User: The target is a SnoaL-like domain-containing protein from Sorangium cellulosum: MDVKEPHQMNAIFADAFNAGDLDRIMALYEPGAVLAPAPGQRAAGAPAIREAIGALLALRGRMASKNNYCMQAGDIALLQGEWRLSFVGPDGEEVTETARSAEVVRRQPDGTWRYVLDHPAGDDTPR

The starting binder is a nanobody: DVQLVESGGGLVQPGGSLRLSCAASESTSISLIMAWYRQGPGEQRELVAVILLVGVTNYADSVKGRFTISRDNAKNMVYLLMSNLRPEDTAVYYCNRDENGPWGQGTQVTVSS

This is the structural model for those sequences.
């Protein structure tokens, strides 16, 4: 699904996540993007991001995501998302996690948008 | 590709404690969701503890209140602190991102008097 407006990125990510569609998720990232899931940790480039997201999808969770802010300057936008992830935990009950993310997205030559930086725990101080 | 290496197992008496460690060989990958699994003799591998992206944890009923999962993202380490150990905790313990592998060698925990 092509993303035409930057503020739509996080919701479209959640839709692809819930569909279990790793290829659609990867299409949302630039080939050289960085997924920075926590301070001091990063998955740089498509192979590393694919591995990290694939492992996350294997937990068969569900995601809800909305975009709080979209601050655009030309071909670059800074996003803040707010997401909820749930799955069945080791005790057989639903485990839920929520956080605010920070993302940088860039407009492509064809007018669609892709992640350049994705920081799911955007409230945490980077180290 | 990421290798996960478990360590810290050993022989302990009932009621004892151990801290297991899980080291990632690369900086790229252990910070999303990490889990500890165990496999006792002749048993299926079972999930015992999970730590989520921003630190939410969950535990199997059999280990709640006795085991604590944690991580140190700066060191690419995940830990399992096991206390008040029981003979039924005897197993090979593995860390992983999900149940599909690849699996490391694991670390043996044996609880006996």
């Amino acid at each position: 699904m092509d993303v035409k407006e930057p503020h739509q990125m996080n919701a479209i990510f959640a839709d692809a996540f819930n569909a279990g569609d790793l290829d659609r998720i990867m299409a949302l990232y630039e080939p050289g993007a960085v997924l920075a899931p926590a301070p001091g940790q990063r998955a740089a480039g498509a192979p590393a991001i694919r591995e990290a997201i694939g492992a996350l999808l294997a937990l068969r969770g569900r995601m809800a995501s909305k975009n709080n802010y979209c601050m655009q300057a030309g071909d670059i936008a800074l996003l803040q998302g707010e997401w909820r992830l749930s799955f069945v935990g080791p005790d057989g009950e639903e485990v839920t996690e929520t956080a605010r993310s920070a993302e940088v997205v860039r407009r492509q030559p064809d007018g669609t948008w892709r992640y350049v930086l994705d920081h799911p725990a955007g409230d945490d101080t980077p180290r | 590709d990421v290798q996960l290496v478990e360590s810290g197992g050993g022989l302990v008496q009932p009621g004892g404690s151990l801290r297991l460690s899980c080291a990632a060989s690369e900086s790229t990958s252990i910070s999303l969701i990490m889990a500890w699994y165990r496999q006792g003799p002749g048993e299926q591998r079972e999930l015992v503890a999970v730590i989520l992206l921003v630190g939410v944890t969950n535990y199997a009923d059999s280990v709640k209140g006795r085991f604590t999962i944690s991580r140190d993202n700066a060191k690419n380490m995940v830990y399992l602190l096991m206390s008040n150990l029981r003979p039924e905790d005897t197993a090979v313990y593995y860390c992983n991102r999900d149940e599909n592998g690849p699996w490391g060698q694991g670390t043996q925990v044996t609880v006996s008097s």

Where does it sit?

Reply: Its CDR1 and CDR3 meet a target helix running through Glu51, Ala55, Leu56 and Leu59, with CDR1 also reaching target loop residue Pro37. CDR2 lies against the target strands bearing Phe87 and Glu97 and the loop containing Pro90 and Asp91.

All structures and binding effects here are computed predictions, not measurements. Numbering is sequential along each chain, rather than by an antibody scheme. Mutations are always in the binder, and each variant is compared with the baseline, the best design so far.

User: What does T28V/V56S do?

Reply: Predicted binding is essentially unchanged. CDR1 position 28 makes no lasting contact as threonine or valine. In CDR2, Ser56 keeps valine's backbone hydrogen bond to target Glu97 and adds another through its hydroxyl, without evident benefit. The starting design remains the baseline.

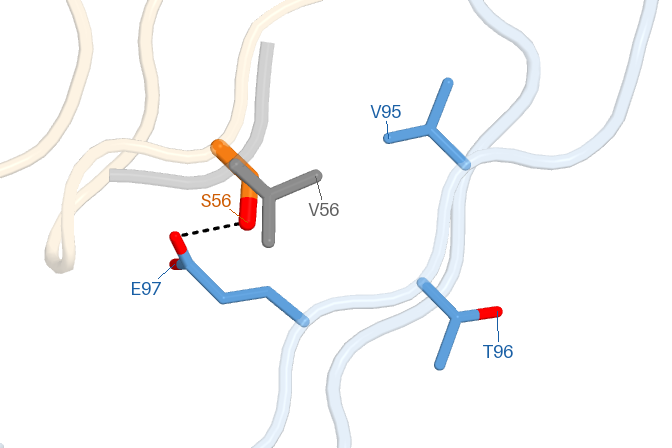
V56S beside target Val95, Thr96 and Glu97, with the old side chain gray, the new one orange and target residues blue. Here and below, any dashes link polar atoms that lie close in one sampled model; the text goes by what most predictions agree on, which may be fewer bonds.

User: And S27I?

Reply: The predicted effect is neutral. Neither serine nor isoleucine at this CDR1 position engages the target consistently, so the added hydrophobic surface apparently has nothing to cover. It is not kept.

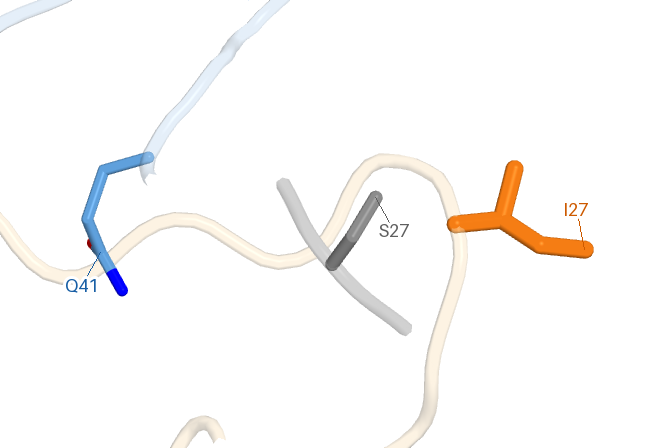
S27I with target Gln41.

User: What about V50F/R97Y?

Reply: That is a large predicted loss, and it is dropped. In the baseline, CDR2's Val50 rests against target Phe87 and Pro90, while CDR3's Arg97 forms a salt bridge with target Glu51. The variant cannot be placed reliably, so its contacts are unknown. Crowding by phenylalanine and loss of the charge pair are both possible causes.

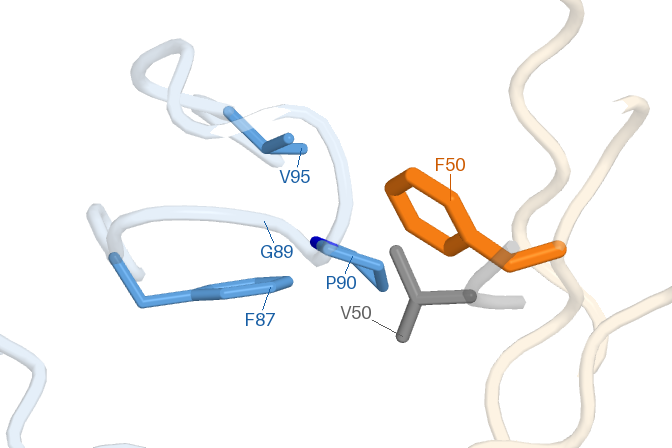
V50F with target Phe87, Gly89, Pro90 and Val95.

User: How does I33V fare?

Reply: It is a better predicted binder and becomes the baseline. Ile33 in CDR1 touches target Leu56 and Leu59; valine keeps both and adds Ala55. Being one carbon smaller may let it settle more closely against the helix. Binder Asp98 also reaches target Ala55, although binder Gly55 and Val56 lose backbone hydrogen bonds to target Glu97.

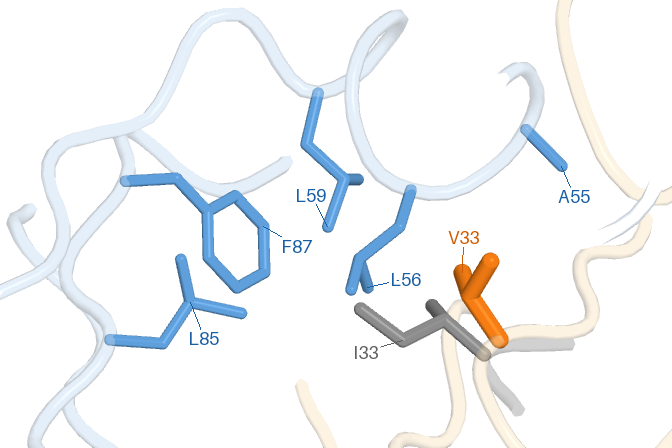
I33V with target Ala55, Leu56, Leu59, Leu85 and Phe87.

User: What happens with V50I/R97Y?

Reply: There is no appreciable predicted change, so the baseline stays. Ile50 covers target Phe87 and Pro90 as valine does. Tyr97 replaces the salt bridge to target Glu51 with a hydrogen bond and still touches target Ala55. Tyrosine being tolerated here suggests that Phe50 is the problem in V50F/R97Y, though the baselines differ.

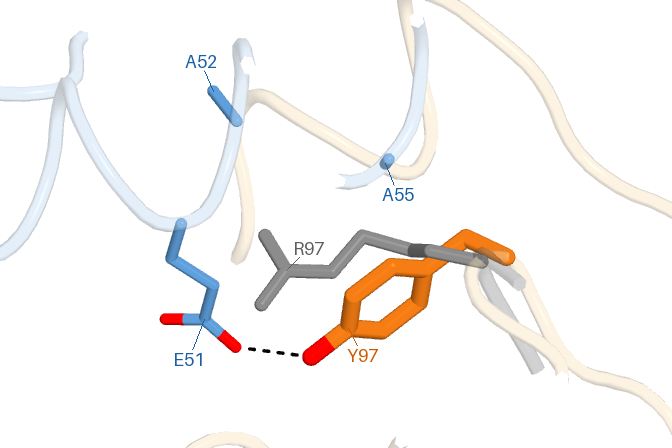
R97Y with target Glu51, Ala52 and Ala55.

User: And S31N?

Reply: The predicted effect is strongly negative. Ser31 in CDR1 sits against target Pro37 and Gln41, and asparagine holds neither contact. Binder Val33, Arg97 and Asp98 all lose target Ala55 too, suggesting that the larger side chain disturbs how the binder sits on the helix. Serine stays.

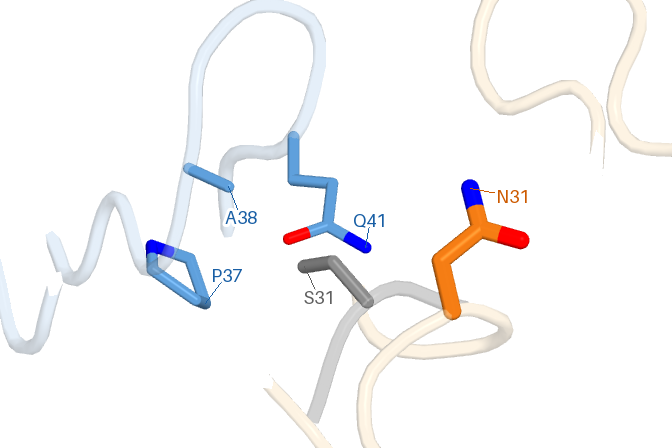
S31N with target Pro37, Ala38 and Gln41.

User: What does T28N/I30V give?

Reply: A predicted gain, and both mutations enter the baseline. Where Thr28 has no regular partner, Asn28 lies against target Ala43 and Ala44 and hydrogen bonds to the Ala44 backbone. Ile30 offers a backbone hydrogen bond to target Gln41, whereas Val30 nestles among target Leu35, Pro37, Gln41, Arg42 and Ala43.

Binder Val2 also gains a backbone hydrogen bond to target Glu51, while binder Ser31 loosens its contacts. CDR1 seems to fit the target loop more fully, but the credit cannot be divided between the mutations.

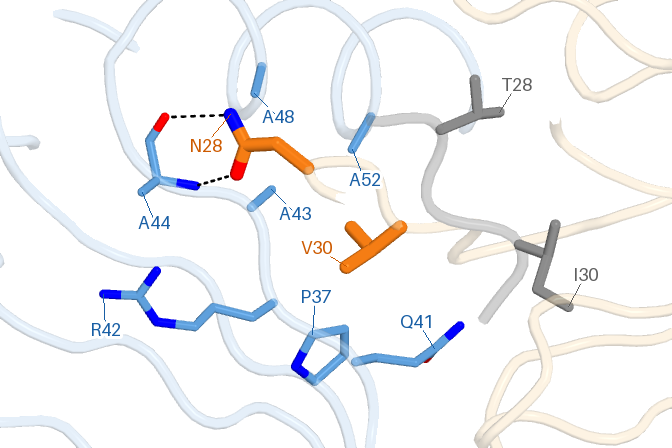
T28N/I30V with target Pro37, Gln41, Arg42, Ala43, Ala44, Ala48 and Ala52, the old binder laid onto the new pose.

User: How about N28V/V54A?

Reply: This variant is a poorer predicted binder and is set aside. Valine lacks asparagine's hydrogen-bonding amide, and the contacts with target Ala43 and Ala44 disappear. Binder Val30 also loses target Leu35. In CDR2, Ala54 retains valine's contact and backbone hydrogen bond with target Glu97, so position 28 is the likelier cause.

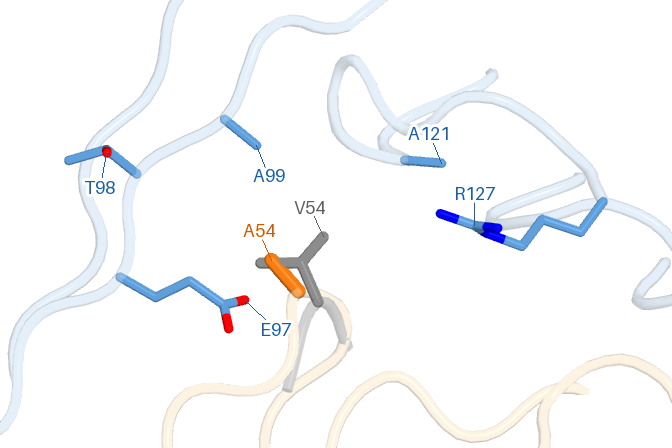
V54A with target Glu97, Thr98, Ala99, Ala121 and Arg127.

User: And S31G/V54L?

Reply: The predicted effect is negative, so neither is kept. Ser31 now only grazes target Gln41, and glycine makes a backbone hydrogen bond to it. Leu54 keeps target Glu97 and adds Trp83. However, binder Asn28 loses its hold on target Ala43 and Ala44. Glycine's flexibility might unsettle CDR1, though the pair does not isolate that.

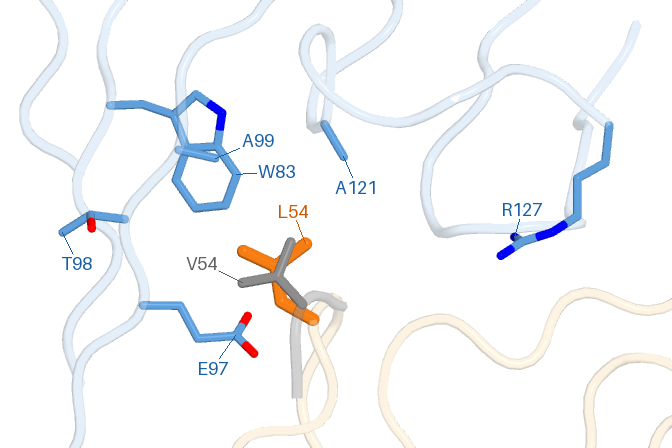
V54L with target Trp83, Glu97, Thr98, Ala99, Ala121 and Arg127.

User: What does N28E do?

Reply: It brings a predicted loss, and asparagine stays. Glutamate forms a salt bridge with target Arg42 but gives up Ala43 and Ala44. Unlike asparagine, its charged side chain cannot donate a hydrogen bond to a backbone carbonyl. Binder Val2 loses its bond to target Glu51 as well, and the new charge pair apparently does not compensate.

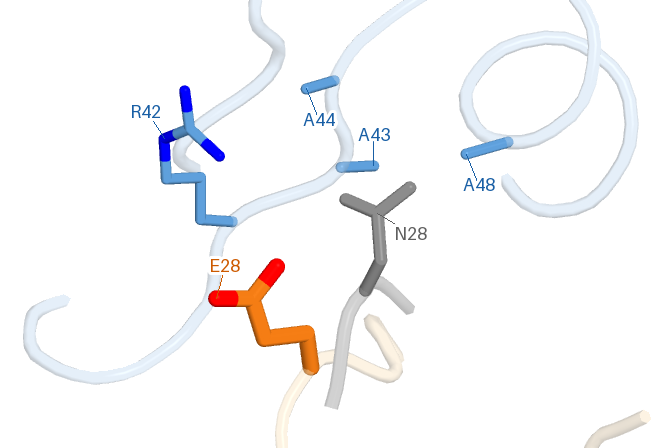
N28E with target Arg42, Ala43, Ala44 and Ala48.

User: What about V54L/T57S?

Reply: The predicted effect is positive, and both are carried forward. Leu54 preserves the backbone hydrogen bond and contact with target Glu97 while extending to Ala99 on the same strand. Binder Val33 regains target Ala55. CDR2 position 57 has no persistent contact before or after, so leucine's reach is a plausible explanation, but an indirect contribution from serine remains possible. The result also points toward glycine as the liability in S31G/V54L.

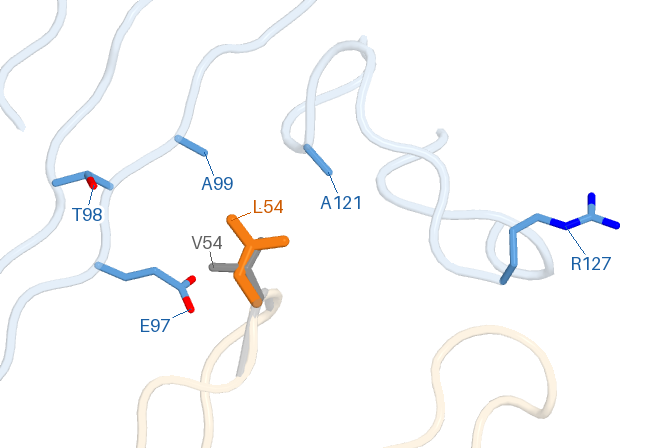
V54L with target Glu97, Thr98, Ala99, Ala121 and Arg127.

User: How does L32D/V56L fare?

Reply: It is a far poorer predicted binder and is discarded. In the baseline, CDR1's Leu32 occupies a hydrophobic patch formed by target Pro37, Ala52, Ile53 and Leu56, and binder Val56 lies along target Glu97. No trustworthy arrangement emerges for the variant. Burying aspartate's charge in that patch would be costly, making it the main suspect, although Leu56 in the binder is not tested alone.

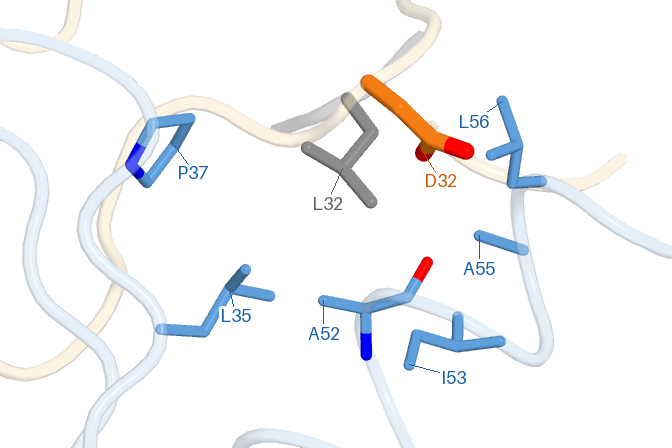
L32D with target Leu35, Pro37, Ala52, Ile53, Ala55 and Leu56, the variant laid onto the earlier design's pose.

User: And V30Q/L54Y?

Reply: Predicted binding falls sharply, so the baseline holds. Gln30 hydrogen bonds to the target Arg42 backbone but loses valine's contacts with Leu35 and Pro37. Tyr54 adds target Trp83 and Pro120, plus hydrogen bonds to the Pro37 and Ala121 backbones.

Meanwhile, binder Asn28 loses target Ala44, and binder Ser29 loses its backbone pairing with target Arg42. Either larger side chain could be displacing CDR1, which may outweigh the new contacts.

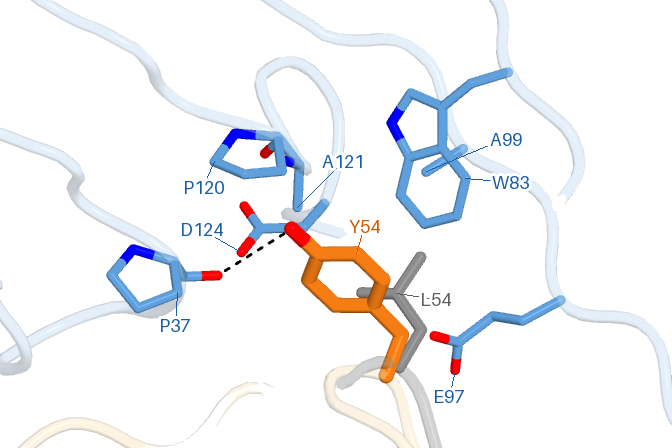
L54Y with target Pro37, Trp83, Glu97, Ala99, Pro120, Ala121 and Asp124.

User: What happens with L53W/D98F?

Reply: Predicted binding stays about level, and the pair is not adopted. In CDR2, Trp53 trades leucine's backbone hydrogen bond to target Glu97 for one to the Pro37 backbone, and reaches target Leu56, Trp83 and Pro120. In CDR3, Phe98 covers target Ala58 and Leu59, where aspartate only skims Ala58. Binder Asn28 slips away from target Ala43 and Ala44, perhaps offsetting the extra burial.

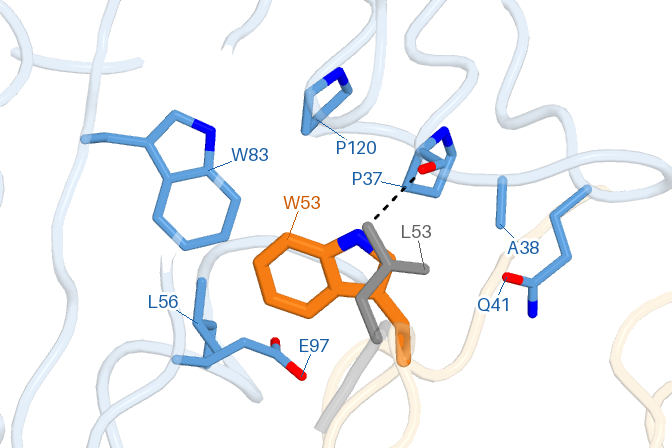
L53W with target Pro37, Ala38, Gln41, Leu56, Trp83, Glu97 and Pro120.

User: How about V50I/L52M?

Reply: The predicted effect is negligible, leaving the baseline as it is. Ile50 again matches valine's contacts. In CDR2, Met52 keeps leucine's partners, target Phe87 and Glu97, and stretches to Leu59 and Leu85. Binder Leu32 loses target Ile53 and binder Val33 loses target Ala55, so hydrophobic contact seems merely redistributed.

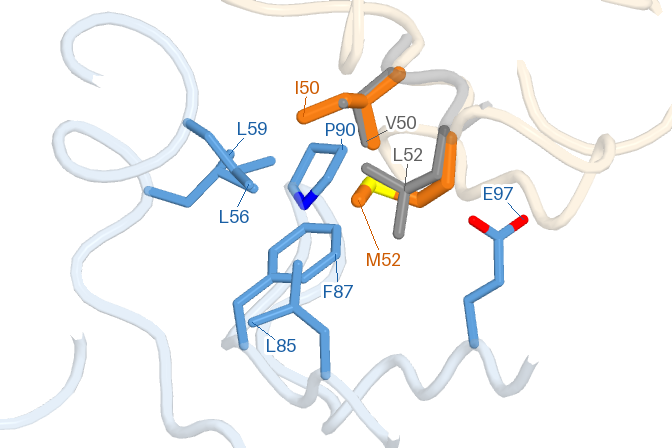
V50I/L52M with target Leu56, Leu59, Leu85, Phe87, Pro90 and Glu97.

User: And G55N/N58S?

Reply: These CDR2 mutations make no clear predicted difference and are not kept. Asn55 loses glycine's backbone hydrogen bond to target Glu97, as do binder Leu53 and Val56. The shorter Ser58 gives up asparagine's hydrogen bonds to target Asp91 and only brushes Gly89, Pro90 and Val95. The contacts do not explain why these losses cost so little.

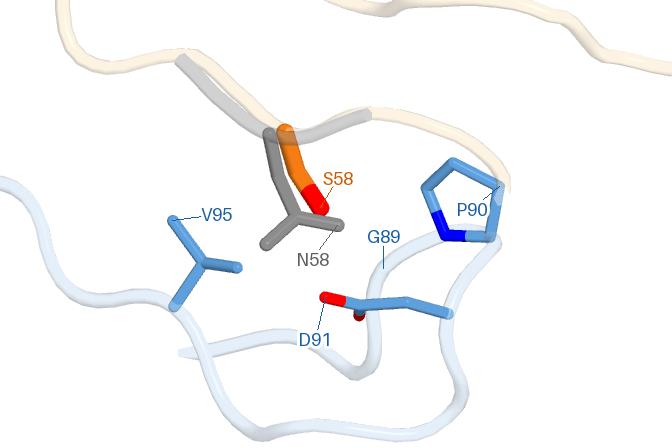
N58S with target Gly89, Pro90, Asp91 and Val95.

User: What does S31R give?

Reply: A predicted loss, so serine remains. Arginine replaces a faint contact with target Gln41 with a backbone hydrogen bond, but binder Leu32 loses target Ile53. A hydrogen bond to target Gln41 also passes from binder Asn76 to Asn73. Since asparagine and the glycine-containing variant also fare worse, serine may help shape CDR1 even while making little contact.

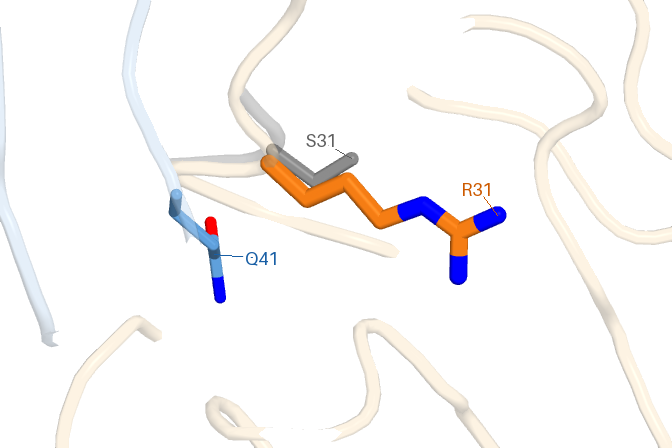
S31R with target Gln41.

User: What about R97M?

Reply: The prediction hardly moves, and the baseline keeps arginine. Methionine removes the salt bridge with target Glu51 and only lightly meets Glu51 and Ala55. Together with V50I/R97Y, this suggests that the charge pair contributes little, perhaps because water competes for it.

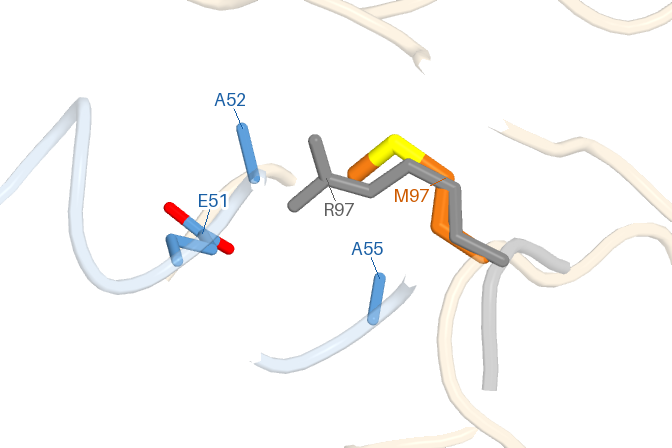
R97M with target Glu51, Ala52 and Ala55.

User: And D98S?

Reply: It is an equivalent predicted binder and is not taken up. Aspartate has only a glancing contact with target Ala58. Serine rests against target Ala55 instead, while binder Val33 loses that contact, an apparently even exchange.

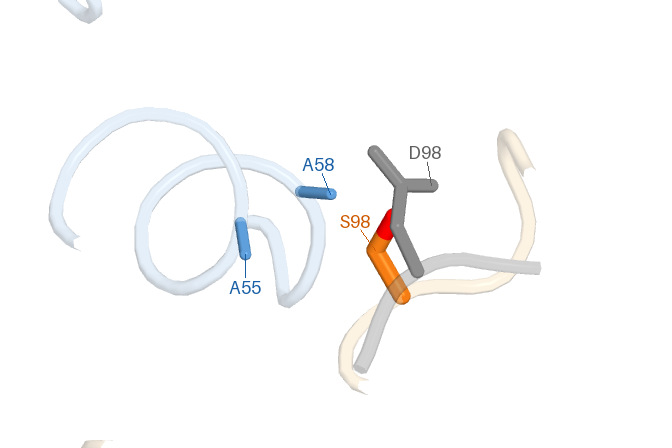
D98S with target Ala55 and Ala58.

User: Which design comes out best overall?

Reply: The one carrying T28N/I30V/I33V/V54L/T57S, a large predicted gain over the start, with a confidently modelled interface: DVQLVESGGGLVQPGGSLRLSCAASESNSVSLVMAWYRQGPGEQRELVAVILLLGVSNYADSVKGRFTISRDNAKNMVYLLMSNLRPEDTAVYYCNRDENGPWGQGTQVTVSS

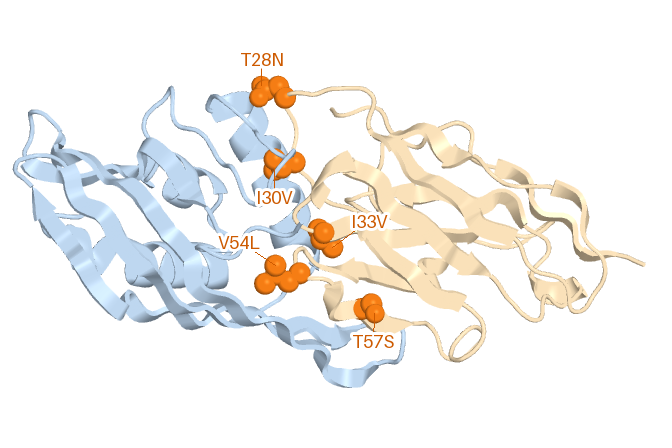
The whole final complex, with the target pale blue, the binder pale orange and side chains that differ from the start as orange spheres.

User: What does this target want from a binder?

Reply: The predictions favor a closely fitted CDR1. That means asparagine at binder position 28 to hydrogen bond with the target Ala44 backbone, a compact hydrophobic residue at 30 beside target Leu35 and Pro37, and serine at 31. Leucine at 32 and valine at 33 cover the nonpolar face of the target helix.

In CDR2, they favor valine or isoleucine at 50 and leucine or methionine at 52 against target Phe87. Leucine at 54, adopted together with Ser57, spans target Glu97 and Ala99. Binder positions 27, 97 and 98 appear more permissive.

They disfavor replacing binder Ser31 or trading Asn28's hydrogen bond for a salt bridge. On the less certain evidence of paired mutations, they also argue against charge at 32, an aromatic ring at 50, and combining glutamine at 30 with tyrosine at 54. Added contacts tend to bring no predicted benefit when they come at the expense of CDR1's fit.